User: A tryptophan on one helix marks this site on glutamate-rich protein GrpB from Bacillaceae. How does a 94-residue minibinder meet it?

Target: MHIYIYNSDEWRNNILFRDFLISHEWARKEYRELKERLAITYAFDRVSYTKAKAPFIRKILELARIQ

Starting binder: QNYFNASLILFAKKLSYFEPPLKNDPEFQNDLKNAKAFVKKLEKDPGSVSSSEVESAKLDLDFIADKALDAQLKLANGSPEAKKEFDVLKQKFQ

Modelled complex:
Amino acid sequence: MHIYIYNSDEWRNNILFRDFLISHEWARKEYRELKERLAITYAFDRVSYTKAKAPFIRKILELARIQ
Amino acid sequence: QNYFNASLILFAKKLSYFEPPLKNDPEFQNDLKNAKAFVKKLEKDPGSVSSSEVESAKLDLDFIADKALDAQLKLANGSPEAKKEFDVLKQKFQ
Repeated sequence: MHIYIYNSDEWRNNILFRDFLISHEWARKEYRELKERLAITYAFDRVSYTKAKAPFIRKILELARIQ
Repeated sequence: QNYFNASLILFAKKLSYFEPPLKNDPEFQNDLKNAKAFVKKLEKDPGSVSSSEVESAKLDLDFIADKALDAQLKLANGSPEAKKEFDVLKQKFQ
């Protein structure tokens, strides 16, 4: 099951996310602020930190696919 | 497990595209070196690594890619597309 998540789609999604943030200042600001909050909340818990970023990443990927 | 490992190996090999902005960052280079060494071990001897080691490596690779993204974003400046994007989003919320 998770094999399909980590195939070419994972790489493609990483590129789309990166390219969207490079092109959109508002998204960069939101991601930076999110990471700052999560670093305080999950200072010693990389798993929870990474999980908490997922909703934002999904939002950006949806916007990137529309454009 | 086999296709999962192959996907992880491919992802680690493609991380090299993110590496140039941090070429002279010793912490990043060490983290990248360790992740590549683990993936090489996984590729050559899958039986030598546990499922939890593979999951940990995924987390490390995601973190490395995000650090490289931060470096690339520091090079980025505002652009005319920021205005266009605001106008598009404004229409969607209206």

Model: Structures and outcomes here are computed, so experiments might show something different. That tryptophan, target Trp11, lies against Phe11, Lys14, Tyr17 and Phe18 of binder helix 1. From binder helix 3, Leu69 and Leu73 cover target Phe17, Arg18, Leu21 and Ile22, while aspartates pair with target Lys35, Arg46 and Lys53. Each step is compared with the working design, the best so far.

User: Report the expected binding outcome of Asp66Ser relative to the starting design.

Model: Likely much impaired. In helix 3, Asp66 hydrogen-bonds to target Tyr31 and pairs with Lys35 and Lys53. Short, neutral serine probably cannot satisfy those lysines, and the variant has no reliable placement.

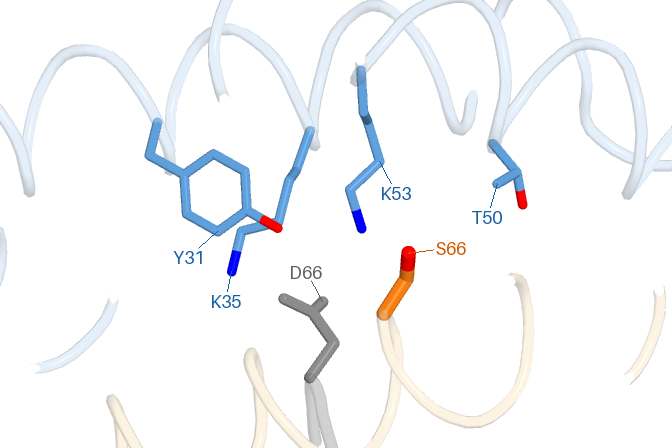
Asp66Ser near target Tyr31, Lys35 and Lys53, with the old side chain gray, the new orange and target residues blue. Here and below, any dashes link polar atoms that lie close in one sampled model; a bond that most other predictions lack is treated as absent in the text.

User: Up, down, or flat: predicted binding after Asp70His?

Model: Down. One helical turn along, Asp70 also pairs with target Lys35. The variant's pose is uncertain, but losing the negative charge is a plausible cause.

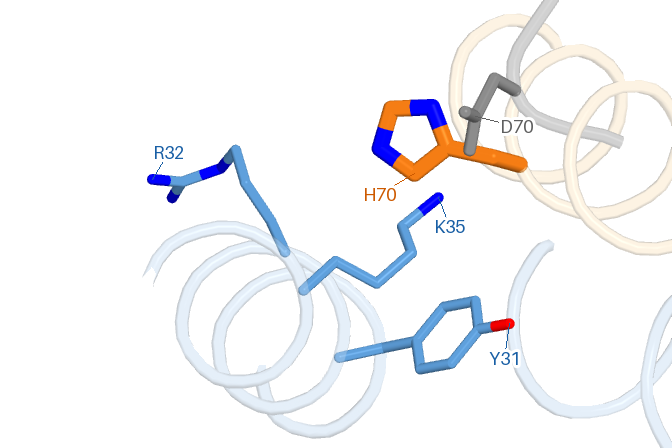
Asp70His, overlaid on the earlier pose, near target Tyr31, Arg32 and Lys35.

User: How is Phe4Asn predicted to fare against the target?

Model: About equally. In helix 1, Phe4 rests against target His2, whereas asparagine only grazes Ile5 in a shifted pose. The ring seems dispensable.

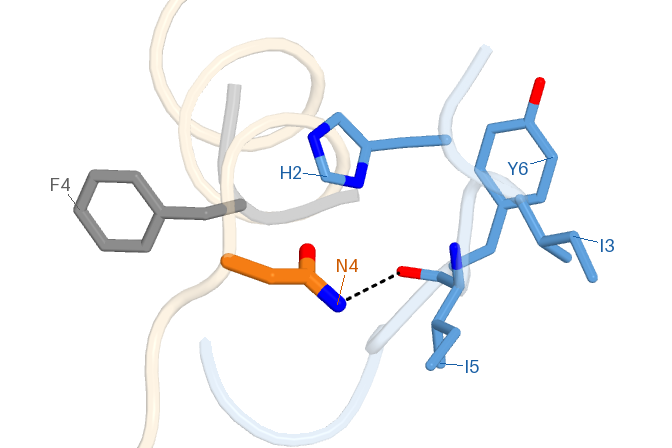
Phe4Asn near target His2 and Ile5.

User: Would swapping the working design for Phe4Tyr/Lys58Arg/Phe63Arg/Leu73Phe improve our hit?

Model: No, a predicted setback, with no dependable pose. In helix 3, Phe63 lies against target Arg46, and Leu73 against Leu21 and Ile22. Arginine might repel Arg46 and phenylalanine might crowd the nonpolar patch, but neither effect is isolated.

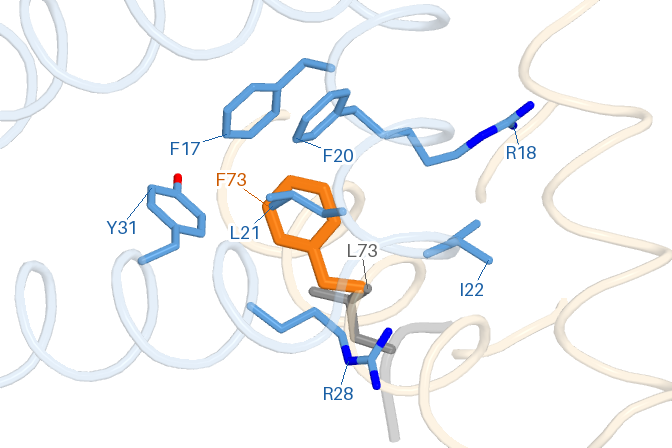
Leu73Phe, overlaid on the earlier pose, near target Leu21 and Ile22.

User: Does Phe18Leu/Lys58Arg/Gln72Leu/Lys92Glu give better predicted affinity?

Model: No, poorer predicted affinity. Of the replaced residues, Phe18 is the most engaged, touching target Trp11, Asn14, Ile15 and Arg18. Leucine may cover less, though the uncertain pose and accompanying substitutions leave the cause open.

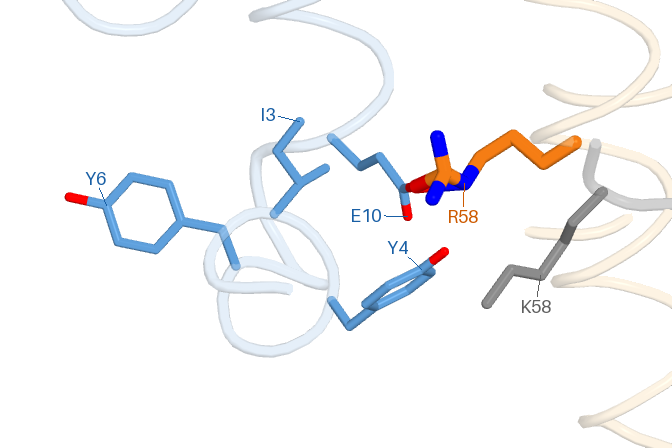
Lys58Arg near target Ile3, Tyr4 and Glu10.

User: Report the expected binding outcome of Tyr3Phe.

Model: Likely comparable. The pose shifts, but this helix 1 position makes no lasting target contact with or without its hydroxyl.

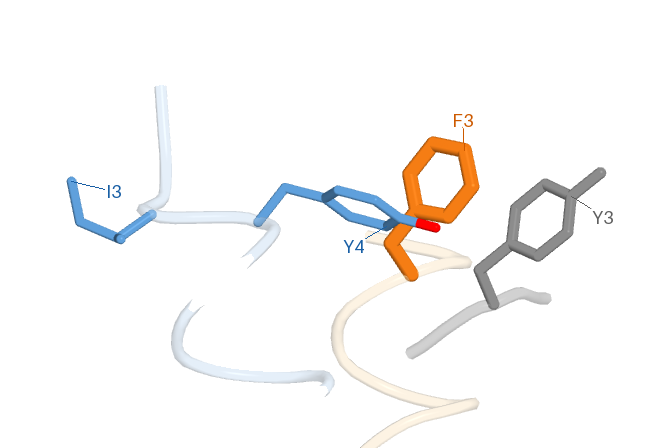
Tyr3Phe with target Ile3 and Tyr4.

User: Up, down, or flat: modelled binding after Asn77Ile/Ser79Gly/Glu81Tyr/Leu89Phe?

Model: Flat, so the start remains the working design. In helix 3, Ile77 leans on target Arg28, which asparagine only brushes. Phe89 in helix 4 grazes target Arg18, and the other two positions stay off the interface.

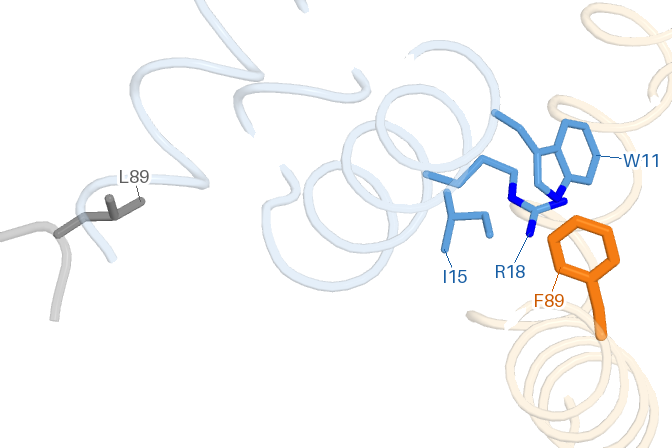
Leu89Phe near target Trp11, Ile15 and Arg18, with the old binder overlaid on the new pose.

User: How does Phe4Leu/Lys58Met fare in the predictions?

Model: It fares better and becomes the working design. Leu4 trades target His2 for Tyr4, and Met58 in helix 3 settles against target Ile3 and Tyr4, where lysine has no stable contact. The pose shifts, and binder Asn77 gains a hydrogen bond to target Arg28. Added nonpolar packing may help, but neither substitution can be credited alone.

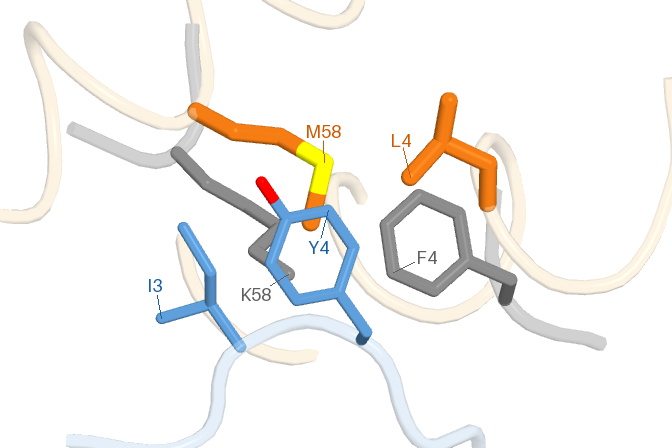
Phe4Leu/Lys58Met near target Ile3 and Tyr4, with the old binder overlaid on the new pose.

User: Would adding Asn77Phe improve our hit?

Model: Yes, a large predicted improvement, and it is carried forward. The hydrogen bond to target Arg28 gives way to packing against both Ile22 and Arg28. The broad ring probably spans a surface that the earlier isoleucine only partly reaches. Binder Phe11 and Phe86 also gain contacts.

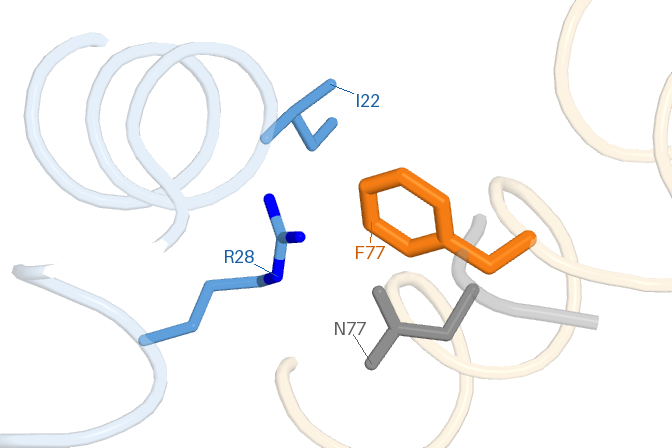
Asn77Phe near target Ile22 and Arg28.

User: Report the expected binding outcome of Ser7His/Leu8Phe/Leu69Tyr/Lys90Trp.

Model: Likely much impaired. Tyr69 hydrogen-bonds to target Asn14 but gives up leucine's contact with Phe17. His7 and Trp90 gain contacts, while Phe8 loses target Met1 and binder Phe18 leaves Trp11 as the pose moves. The gains apparently cannot repay the disturbed packing.

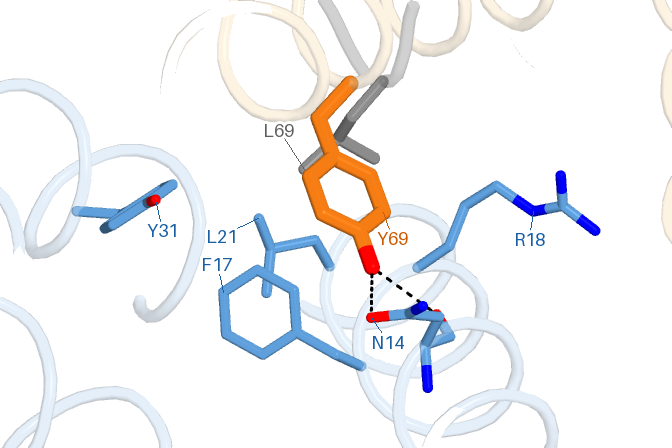
Leu69Tyr near target Asn14, Phe17 and Arg18.

User: Up, down, or flat: predicted binding after Met58Arg/Phe77Gln?

Model: Sharply down. Arg58 loses methionine's contacts with target Met1 and Ile3, and Gln77 keeps target Arg28 but loses Ile22. Both put polar groups at nonpolar contacts, so either could be responsible.

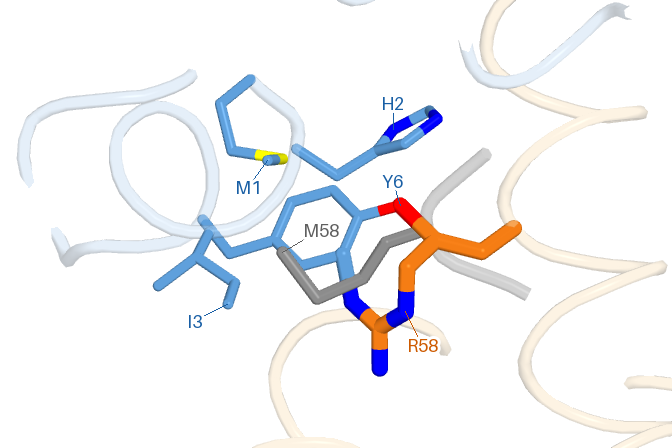
Met58Arg with target Met1 and Ile3.

User: How is Met58Ile expected to fare?

Model: About equally, so methionine stays. Isoleucine keeps target Ile3 while binder Ala65 picks up target Met1, perhaps preserving similar nonpolar coverage.

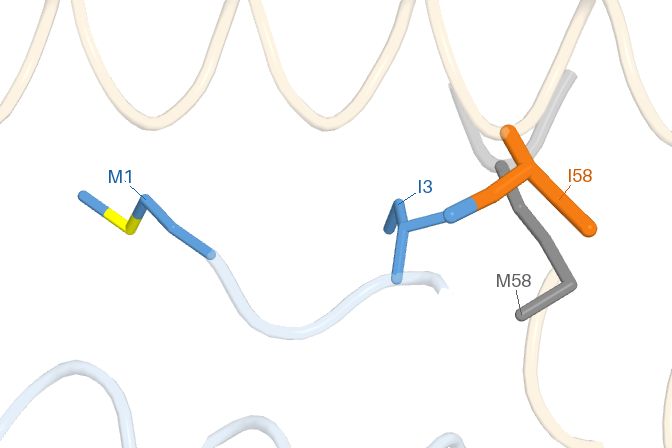
Met58Ile near target Met1 and Ile3.

User: Would switching to Met58Lys/Phe77Glu improve our hit?

Model: No, a large predicted setback. The pose shifts, Lys58 disengages, and Glu77 forms a salt bridge with target Arg28 but leaves Ile22. Matching the charge does not appear to make up for the lost packing.

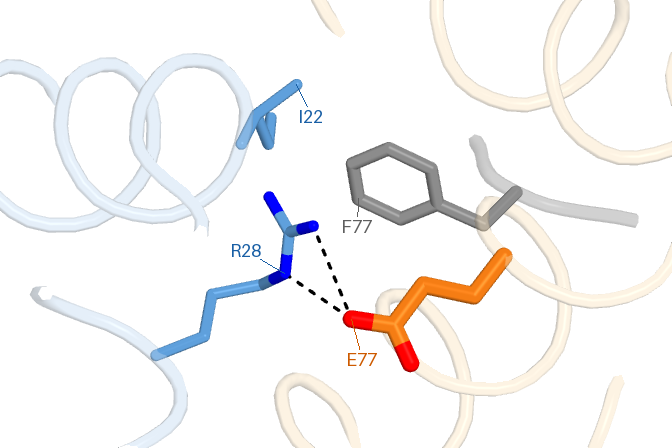
Phe77Glu near target Ile22 and Arg28.

User: Does Asp62Glu/Leu69Ala give better computed affinity?

Model: No, far poorer computed affinity, with no trustworthy pose. In helix 3, Asp62 touches target Met1 and pairs with Lys53, while Leu69 covers target Phe17 and Arg18. The longer acid may fit badly, or alanine may leave a hollow.

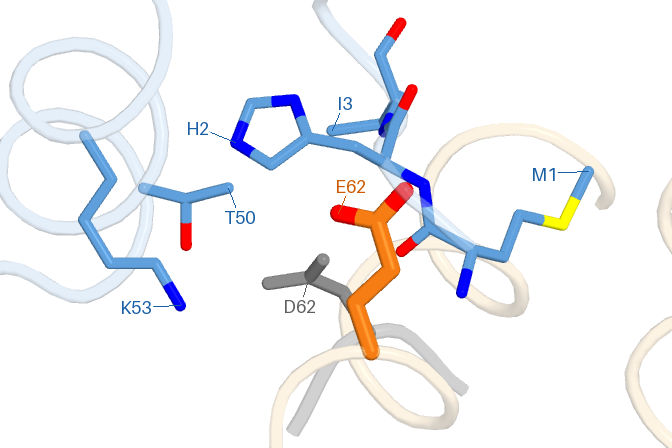
Asp62Glu, overlaid on the earlier pose, near target Met1, Thr50 and Lys53.

User: Report the expected binding outcome of Ser7Met/Leu59Glu/Phe63Ile/Leu69Met.

Model: Likely impaired. In helix 3, Glu59 trades target Arg46 and Thr50 for a salt bridge with Lys51, Ile63 loses target Tyr49, and Met69 retains leucine's partners. Met7 reaches target Tyr6, but binder Phe11 and Phe18 lose contacts in the shifted pose. No single cause stands out.

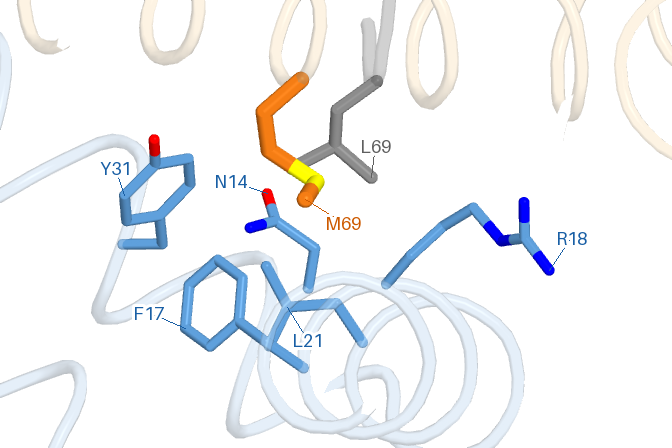
Leu69Met near target Asn14, Phe17 and Arg18.

User: Up, down, or flat: modelled binding after Phe11Val/Phe18Leu/Asp66Gln/Phe77Tyr?

Model: Far down. This step shrinks two side chains beside target Trp11, neutralizes a partner of Lys35 and adds a hydroxyl near Ile22. Any of these might hurt, and the variant cannot be placed reliably.

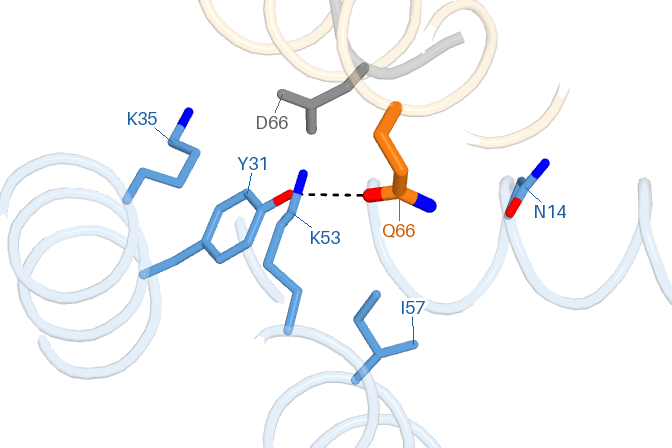
Asp66Gln near target Tyr31, Lys35 and Lys53.

User: How does Phe77Arg fare in the predictions?

Model: It fares far worse. Arginine loses target Ile22 and puts a positive charge beside Arg28. Lost packing and repulsion probably both contribute.

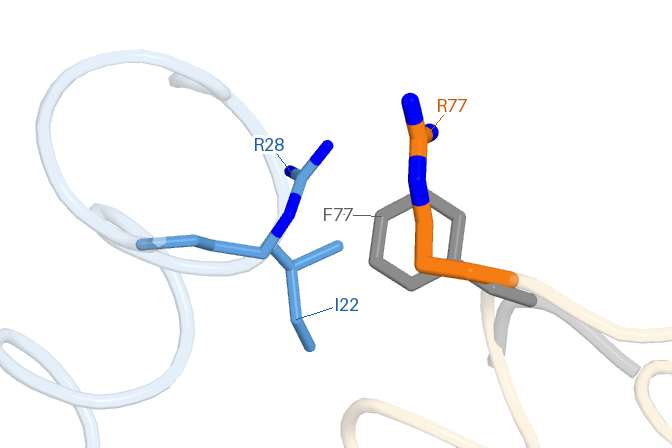
Phe77Arg near target Ile22 and Arg28.

User: Would swapping the working design for Pro20Glu/Met58Ile/Asp60Ser/Leu89Ile improve our hit?

Model: Yes, a predicted improvement, and all four are kept. Glu20 in helix 1, Ile58 and Ser60 make no lasting target contact, and Ile89 only brushes target Arg18. As the pose shifts, Asp31 in binder helix 2 replaces Asp60 as the partner of target Arg46. Binder Ser7 gains a hydrogen bond to the backbone of target Glu10, and binder Asp62 one to Thr50. The benefit may come from this repositioning.

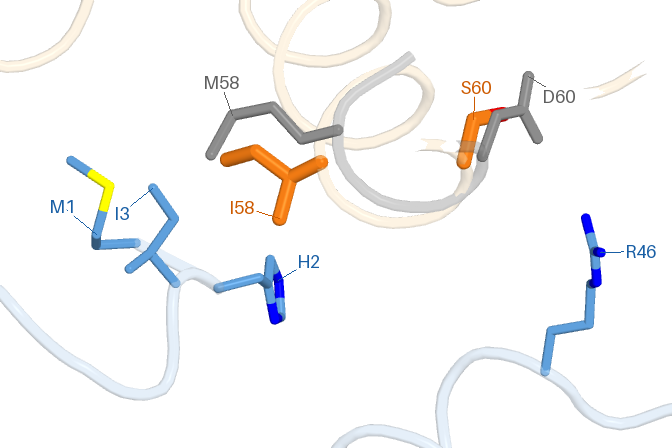
Met58Ile/Asp60Ser with target Met1, Ile3 and Arg46.

User: Which design is best overall, and what does this target want?

Model: The best carries Phe4Leu/Pro20Glu/Lys58Ile/Asp60Ser/Asn77Phe/Leu89Ile. It is predicted to bind far better than the start, with a confidently modelled interface.

Final binder: QNYLNASLILFAKKLSYFEEPLKNDPEFQNDLKNAKAFVKKLEKDPGSVSSSEVESAILSLDFIADKALDAQLKLAFGSPEAKKEFDVIKQKFQ

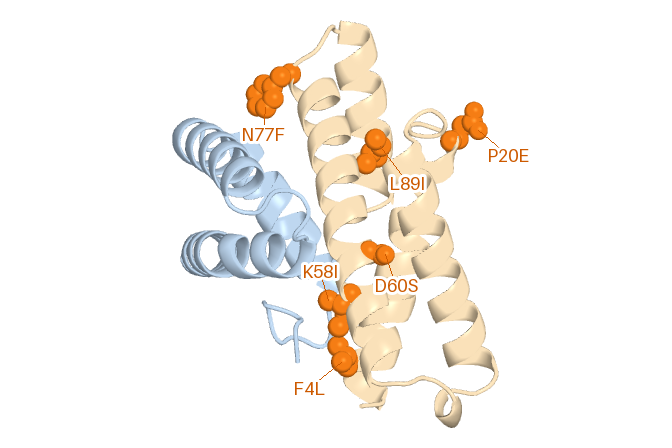
The final complex, with the target pale blue, the binder pale orange and side chains that differ from the start as orange spheres.

The predictions favor a helix 3 that combines nonpolar packing with well-placed acids. Single substitutions give the clearest support to Phe77 across target Ile22 and Arg28, Asp66 at target Tyr31 and Lys35, and Asp70 at that same lysine.

Contacts and combined substitutions suggest keeping binder Leu69 and Leu73 over the target patch from Phe17 to Ile22, Leu59 and Phe63 against target Arg46, and Asp62 beside target Lys53. Target Trp11 stays covered by the rings and carbon chains of binder Phe11, Lys14, Leu15 and Phe93. Binder positions 3 and 4 look tolerant, and 58 accepts methionine or isoleucine.

The predictions disfavor removing the acids at binder positions 66 and 70 or placing arginine at 77. Less certainly, they also disfavor other polar side chains at 77 and replacing Leu69. A new salt bridge or hydrogen bond tends to be a poor trade when it costs packing against the target's helices.